The target is an NTP pyrophosphohydrolase MazG-like domain-containing protein from Bacillota.

Target sequence: MNLSEIQDIVNKFTKDKNMNSNVNVRMIDLTSEVGELSKEVLKGTNYGSKQFEKTEEWNSEIGDVLFSLICIANETDTNLEDCLNFVLDKYEKRFVSKGDFGSGR

Starting minibinder: SEEIEELLKDLEEINEALEKANPEDNEALQLLKAYVSNAIVIVKEAKKVLKNDKDPYSQFKAHKIVGKYYEFIKEEKPKILKLIKEKKEQ

Folding the sequences together gives this model.
């Protein structure tokens, strides 16, 4: 299952359940879910007293972040696969440019 | 509501304690500072949503956001303040 198919699944889910929103509420939601994930890092390290171990809620919080981001993408007609490919190409070009001192080709 | 104001008061108290501790060399306290600072902004924005956006899903989402913060902070505030005090003394 590719990222575009995943976007379609989430889009259908939210449409079927009347989970439509506006961009402002969606961004508030995403930002809160990232906060919840950072909380799971705090719990998983017991506020820095131990090495990180995934909490019982870790998978749920990762899923919540992903779901929230996909909702934003769907509501703004943004293709996540295209966005990721663009960024990966950008990072690859920076690496090649930095490492290519004399090829000139 | 009184729950939202209680939560904001608790968050601001923790935030002030973190600012006084100035936890530059403590990664866990830096992450806690980021979490608390973000929570204050988000709870304030959720409060605006509850007041101004009558859409049922927006209402549900804003209440859920506040509730998660409230539940966590109510449970963890004493431990958090103790950890900040202990790290300040190092």
């Amino acid at each position: 299952m590719n990222l575009s198919e995943i976007q379609d699944i989430v889009n259908k889910f939210t449409k079927d359940k009347n989970m439509n929103s506006n961009v402002n509420v969606r961004m508030i939601d995403l930002t809160s879910e990232v906060g919840e994930l950072s909380k799971e890092v705090l719990k998983g390290t017991n506020y820095g007293s131990k090495q990180f171990e995934k909490t019982e809620e870790w998978n749920s919080e990762i899923g919540d972040v992903l779901f929230s981001l996909i909702c934003i993408a769907n509501e703004t007609d943004t293709n996540l696969e295209d966005c990721l490919n663009f960024v990966l190409d950008k990072y690859e070009k920076r690496f090649v440019s930095k490492g290519d001192f004399g090829s000139g080709r | 509501s009184e729950e939202i104001e209680e939560l904001l008061k608790d968050l601001e108290e923790i935030n002030e304690a973190l600012e006084k501790a100035n936890p530059e060399d403590n990664e866990a306290l830096q992450l806690l500072k980021a979490y608390v600072s973000n929570a204050i902004v988000i709870v304030k924005e959720a409060k605006k949503v509850l007041k101004n956006d009558k859409d049922p899903y927006s209402q549900f989402k804003a209440h859920k956001i506040v509730g998660k913060y409230y539940e966590f902070i109510k449970e963890e505030k004493p431990k958090i303040l103790k950890l900040i005090k202990e790290k300040k003394e190092q």

Every structure and outcome here is a computed prediction, and none has been checked by experiment.

## Step 1: Y69M+I80M

The binder's Y69 only grazes target S32 and E36, while its I80 rests against target Y47. Does Y69M+I80M count as a gain in binding?

No, predicted binding falls sharply. M80 still meets Y47, but M69 finds no steady partner, and binder L31 leaves target S38. Flexible methionines may hold the helix less firmly, though either swap could be responsible.

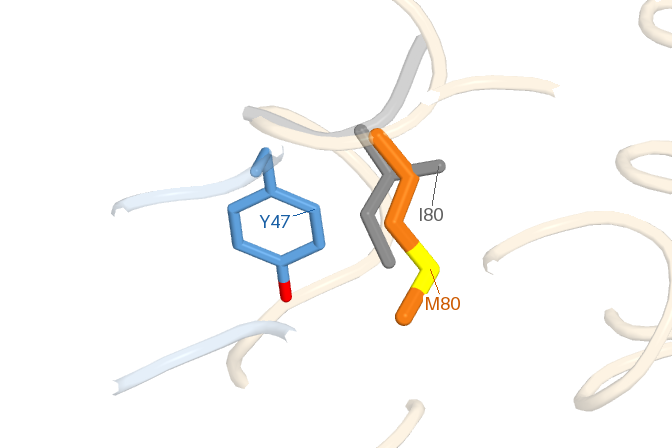
I80M beside target Y47, with the old side chain gray, the new one orange and target residues blue. These views use one predicted model apiece and draw its polar contacts as dashes; the text counts only contacts that most of the models share.

## Step 2: L31V

Binder L31, on the second helix, packs against target S38, V41 and L42. Does L31V enhance affinity, reduce it or leave it alone?

It greatly reduces predicted affinity. Valine reaches only L42, and the hydrogen bonds from binder N38 to the target T31 backbone and from binder K79 to target N46 disappear. The shorter side chain probably underfills this mostly nonpolar patch.

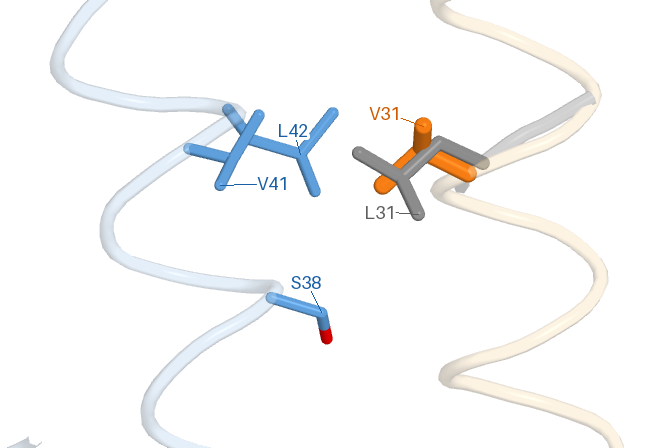
L31V with target S38, V41 and L42.

## Step 3: L31Q+E45Y+I80V

Besides L31 on that patch, this step changes binder E45, which lies against target I28, and I80, against target Y47. Does L31Q+E45Y+I80V lose affinity?

Yes, the model predicts a loss. Y45 adds target N24 and V80 keeps Y47, but Q31 retains only L42. A polar amide may suit the patch poorly, though the swaps can't be judged separately.

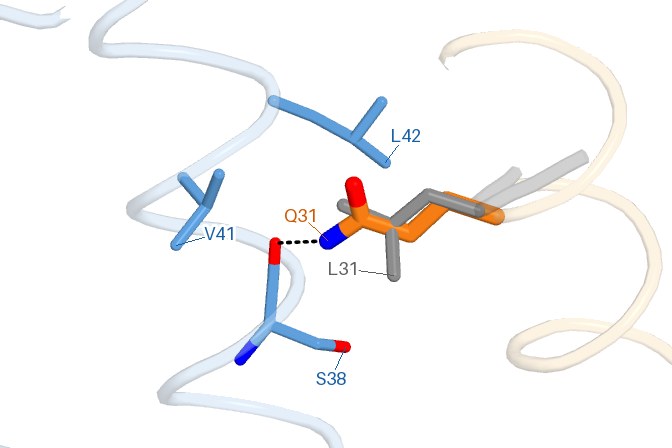
L31Q with target S38, V41 and L42.

## Step 4: Y35D+F72M

Binder Y35 lies across target G35 and K39, and binder F72 also leans on K39. Does Y35D+F72M damage binding?

It does; predicted binding suffers. D35 hydrogen-bonds to target S38 but gives up the tyrosine's packing, while M72 stays on K39. Glycine leaves room for a broad ring, and a small aspartate probably cannot cover the same surface.

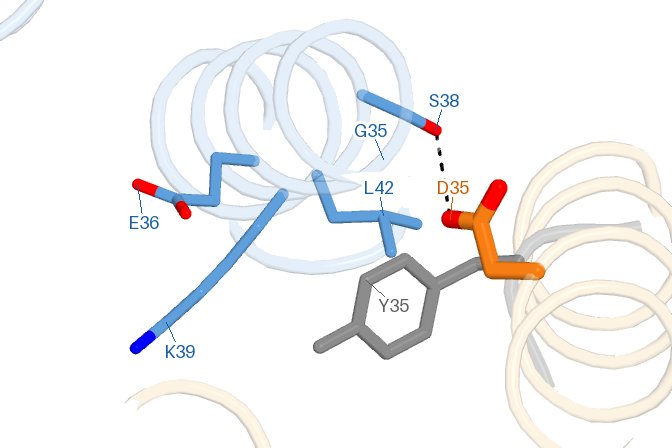
Y35D with target G35, E36, S38, K39 and L42.

## Step 5: L32Q+K61I+E76Q

Binder L32 touches target L42, binder K61 forms a salt bridge with target D29, and binder E76 hydrogen-bonds to target Y47. Does L32Q+K61I+E76Q make the complex less stable?

Yes, much less stable in the model. I61 trades the salt bridge for packing on target V25 and D29, while both glutamines keep the old partners. A polar Q32 against greasy L42 is one plausible cost.

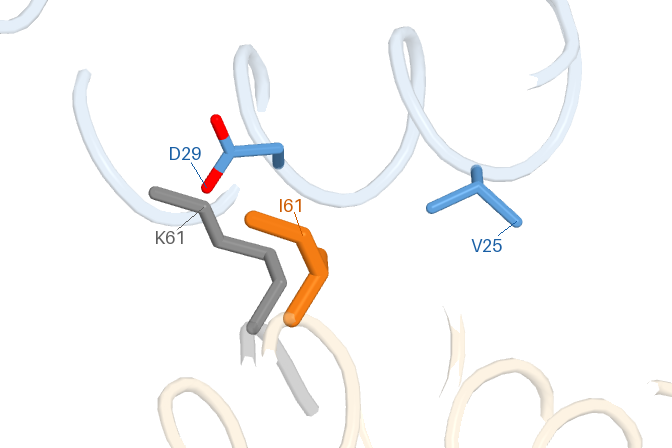
K61I with target V25 and D29.

## Step 6: L31Y

Binder L31 still sits against target S38, V41 and L42. Is there any binding benefit from L31Y?

None; it is a large predicted liability. Tyrosine keeps those neighbors and hydrogen-bonds to the S38 backbone, yet binder A28 loses target Y47 and binder N38 loses its bond to target T31. The ring may push the helix out of place. With valine also faring badly, this site seems to favor leucine's size and shape.

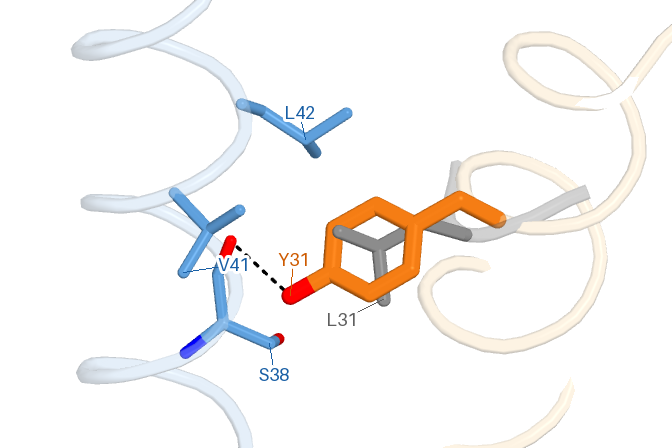
L31Y with target S38, V41 and L42.

## Step 7: I42H

Binder I42 nestles against target I28 and T31. Is I42H a gain-of-binding swap?

No, it is predicted to lose binding. Histidine hydrogen-bonds to T31 and touches target S32, but leaves I28, and binder N38 lets go of the T31 backbone. A polar ring probably fits here less well than a branched, nonpolar side chain.

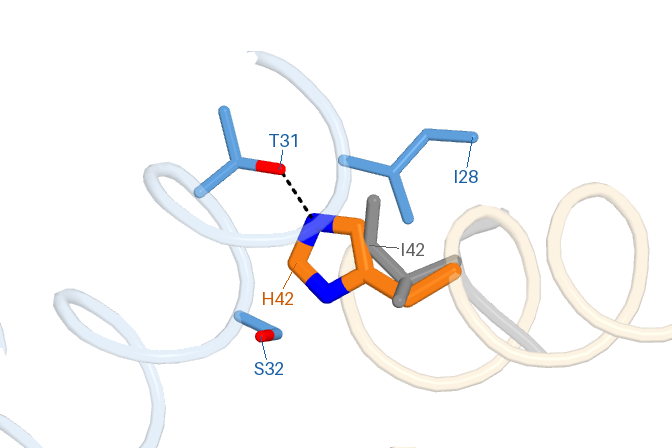
I42H with target I28, T31 and S32.

## Step 8: L32V+L83Q

Binder L32 meets target L42, and binder L83 meets target Y47. Is L32V+L83Q affinity-enhancing, affinity-reducing or neutral?

It is strongly affinity-reducing in the prediction. Both contacts survive, and V32 even adds Y47, so the contacts don't explain the drop.

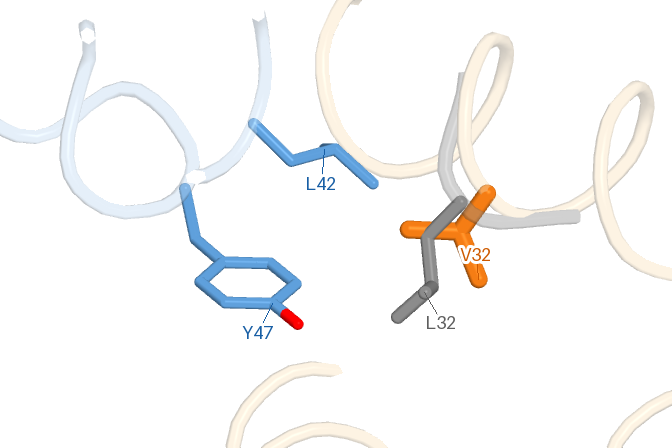
L32V with target L42 and Y47.

## Step 9: S58H

Binder S58, on the third helix, barely reaches target S21, N22 and V25. Does S58H lose affinity?

No, it gains predicted affinity and becomes the working design. Histidine hydrogen-bonds to S21 and packs against both S21 and V25. Filling the gap where this target loop meets a helix appears to outweigh the losses, which include binder V49's contact with V25 and binder D53's bond to N22.

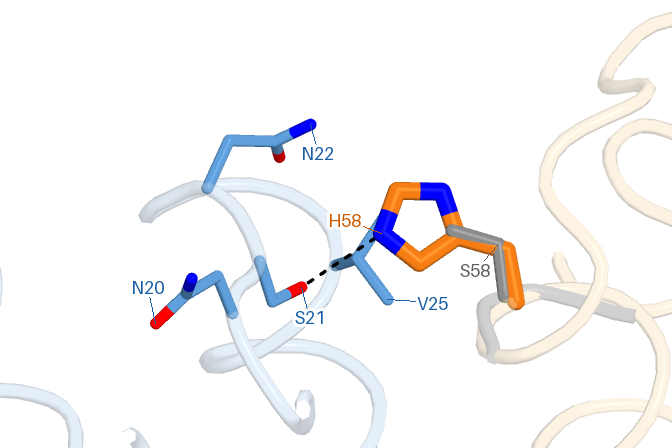
S58H with target N20, S21, N22 and V25.

## Step 10: K61I+A62G+K68R

Binder K61 pairs with target D29, binder A62 has no steady target contact, and binder K68 rests on target E36. Does K61I+A62G+K68R harm binding?

It doesn't; predicted binding improves, and all three swaps join the working design. R68 keeps E36 and forms salt bridges with target E33, E61 and D64. I61 packs on D29, whose salt bridge passes to binder K64, while G62 stays out of contact. Arginine's broad, charged tip suits an acidic cluster, making it a likely but unproven contributor.

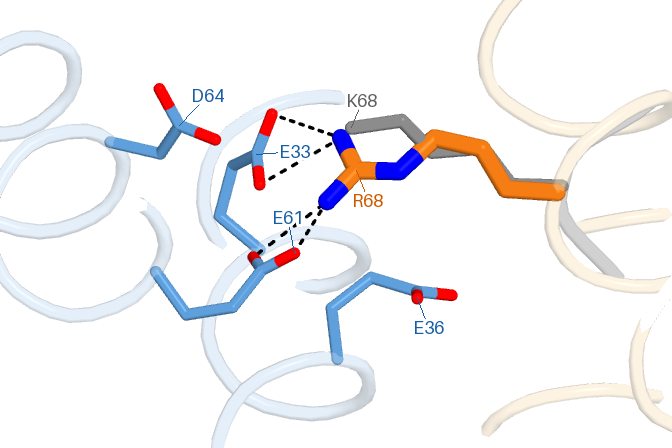
K68R with target E33, E36, E61 and D64.

## Step 11: Y69E

Binder Y69 brushes target S32, G35 and E36. Does Y69E weaken the association?

No, predicted stability is about the same, and the working design keeps Y69. Glutamate forms a salt bridge with target K39 but sits near the like-charged E36, and binder R68 loses target E61 and D64. The gains and costs seem to cancel.

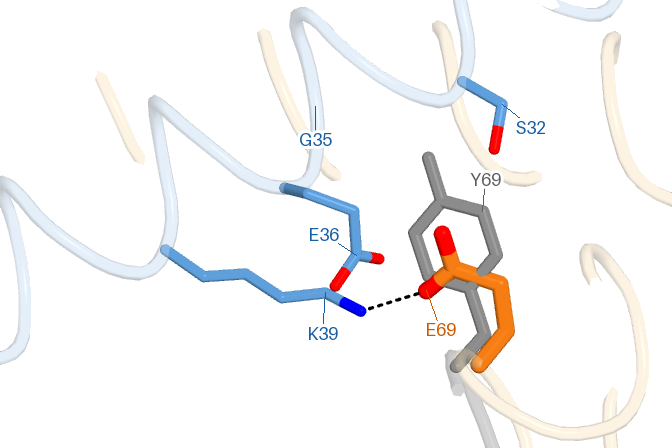
Y69E with target S32, G35, E36 and K39.

## Step 12: L32F+I42M+F72Y

Binder L32 contacts target L42, binder I42 covers target I28, T31 and S32, and binder F72 lies on target K39 and K43. Does L32F+I42M+F72Y bring any benefit?

No, it carries a heavy predicted penalty. F32 and Y72 both reach target Y47, but binder E76 and I80 lose hold of it, and M42 leaves I28. Crowding around Y47 is a possible cause.

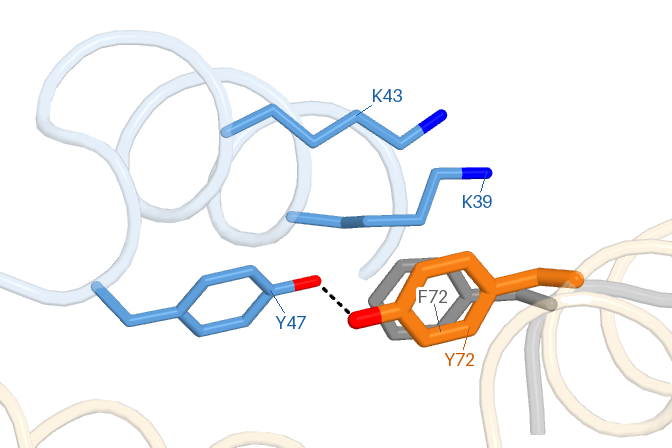
F72Y with target K39, K43 and Y47.

## Step 13: A28Y

The binder's small A28 tucks against target Y47. Does A28Y qualify as a gain in binding?

No, modelled binding declines. The tyrosine spreads over target T45, Y47 and G48, while binder Y35 slips off target L42. Despite touching more of the loop, the ring may be too bulky for a close fit.

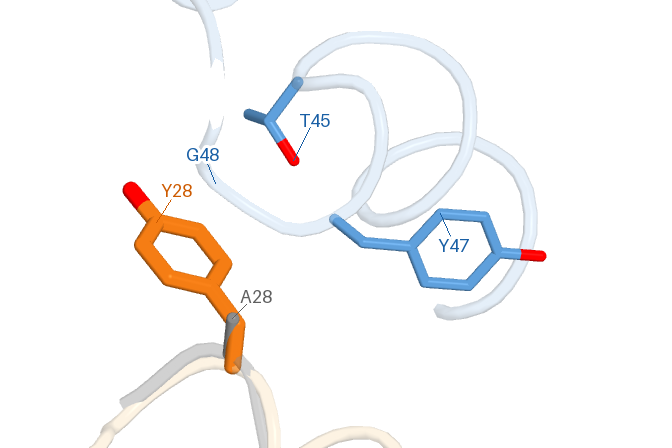
A28Y with target T45, Y47 and G48.

## Step 14: F72Y

Binder F72 packs along target K39 and K43. On its own, does F72Y raise affinity, lower it or do neither?

It is predicted to be neutral, so F72 stays. The added hydroxyl bonds to target Y47 while the K43 contact goes, apparently an even trade. This points to L32F, I42M or the combination as the trouble in step 12.

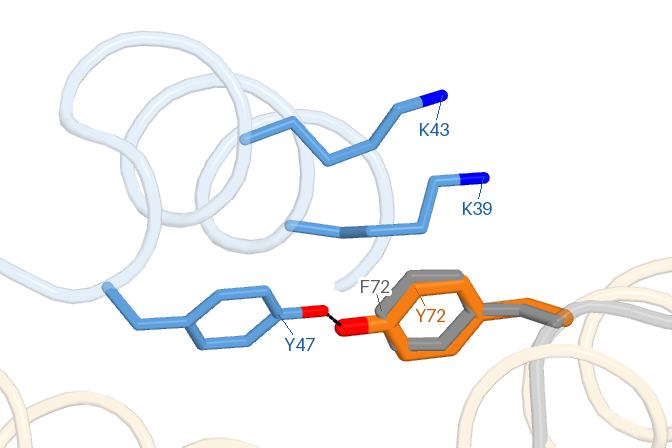
F72Y with target K39, K43 and Y47.

## Step 15: Y57M+I65E

Binder Y57 packs on target M19, S21 and R26, and also hydrogen-bonds to R26. Binder I65 touches target S32. Does Y57M+I65E cost affinity?

Yes, a great deal of predicted affinity is lost. M57 makes no lasting contact, and E65, though bonded to S32, brings negative charge close to target D29 and E33. Both the missing aromatic anchor and the repulsion could matter.

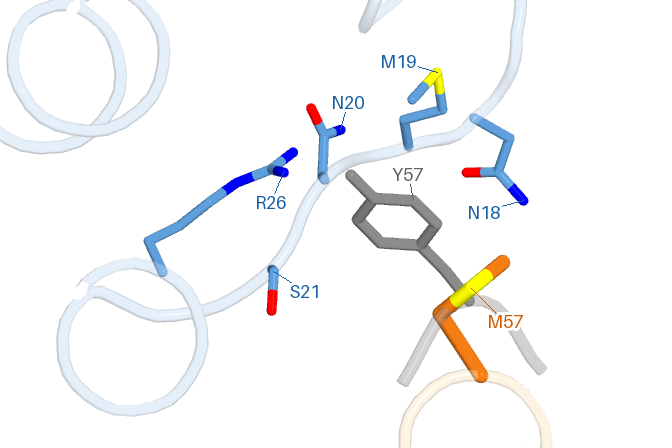
Y57M with target N18, M19, N20, S21 and R26.

## Step 16: L31V+K79E

In the working design, binder L31 touches target V41 and L42, while binder K79 hydrogen-bonds to target N46 and lies against Y47. Does L31V+K79E hurt binding?

It does, and the predicted damage is severe. V31 again reaches only L42, E79 disengages, and binder E76 loses its bond to Y47. L31V was already costly alone, so the share due to K79E is unclear.

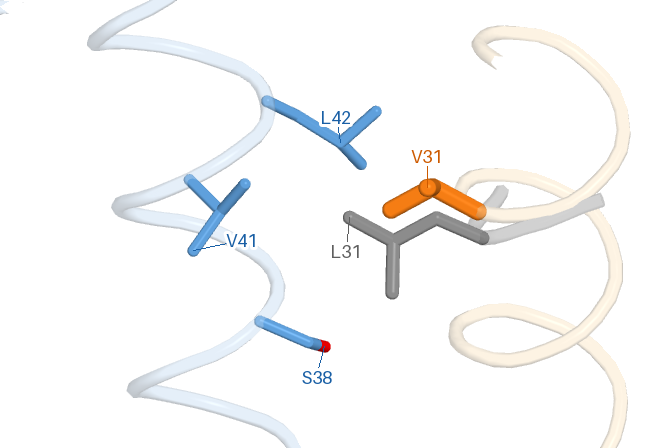
L31V with target S38, V41 and L42.

## Step 17: F60Y+Y69E

Binder F60 has no consistent target partner, and binder Y69 skims target S32, G35 and E36. Does F60Y+Y69E destabilize the complex?

No, computed stability hardly moves, and neither swap is kept. Y60 stays out of contact, while E69 repeats the trade of step 11, attracting target K39 but sitting close to E36. F60Y seems to add little.

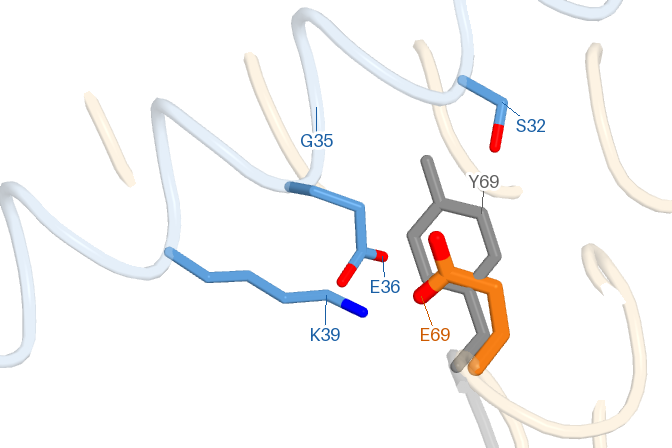
Y69E with target S32, G35, E36 and K39.

## Step 18: N38S+I42V

Binder N38 hydrogen-bonds to the backbone of target T31, and binder I42 packs on target I28, T31 and S32. Is there anything to gain from N38S+I42V?

Neither benefit nor harm is predicted, and the working design stands. The new serine barely reaches T31, and V42 keeps T31 and S32 while binder I65 picks up I28. The asparagine's bond appears dispensable, at least in this pairing.

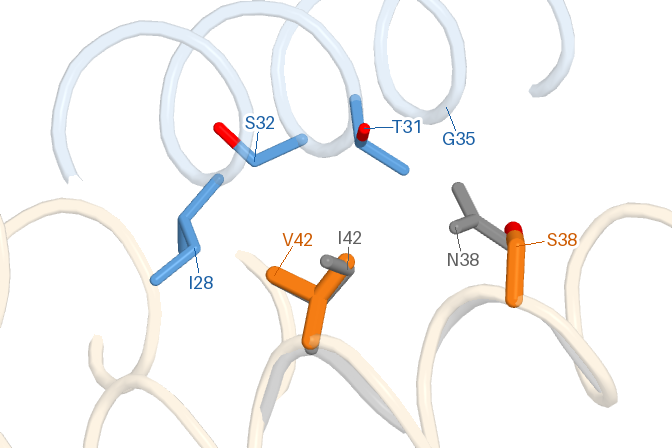
I42V and N38S with target I28, T31, S32 and G35.

## Step 19: I42V+V49L

Binder I42 lies on target I28, T31 and S32, and binder V49 makes only glancing contact with I28. Is I42V+V49L a gain-of-binding variant?

Yes, it gains predicted binding, and both swaps are kept. V42 holds T31 and S32, L49 reaches target V25, and binder Y69 gains a hydrogen bond to the S32 backbone. Leucine's longer nonpolar reach plausibly helps, though neither swap is tried alone.

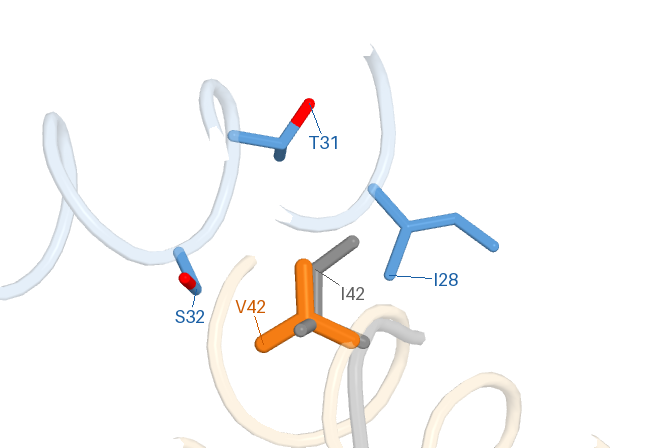
I42V with target I28, T31 and S32.

## What the target wants

The best design overall carries I42V+V49L+S58H+K61I+A62G+K68R. It is predicted to bind far better than the start, with a confidently modelled interface.

Final minibinder: SEEIEELLKDLEEINEALEKANPEDNEALQLLKAYVSNAIVVVKEAKKLLKNDKDPYHQFIGHKIVGRYYEFIKEEKPKILKLIKEKKEQ

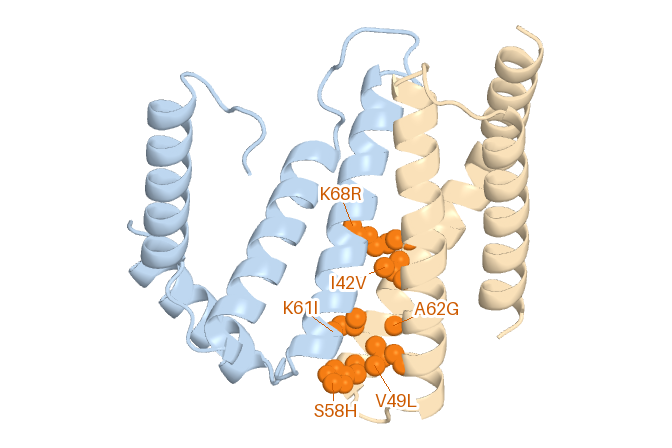
The final complex, with the target pale blue, the binder pale orange and side chains that differ from the start as orange spheres.

On the binder's second helix, the predictions favor close nonpolar fits: leucine at 31 against target V41 and L42, a small residue at 28 beside target Y47, and valine or isoleucine at 42 over target T31 and S32. With less certainty, because these positions change only alongside others, they favor leucine at 32, tyrosine at 35 and leucine at 49.

On the third helix, the clearest preference is histidine at 58, against target S21 and V25, next to the binder's Y57. The target's acidic stretch appears to suit positive binder residues, with K64 facing D29 and E33, and R68 facing E33, E61 and D64. Either phenylalanine or tyrosine serves at 72, while binder E76, K79, I80 and L83 surround target Y47.

The predictions argue against shrinking or enlarging binder L31, adding bulk at 28 or putting histidine at 42. More tentatively, they discourage removing the ring at 57 or placing an acid at 65. An extra hydrogen bond or salt bridge is not enough by itself, especially when it displaces existing packing.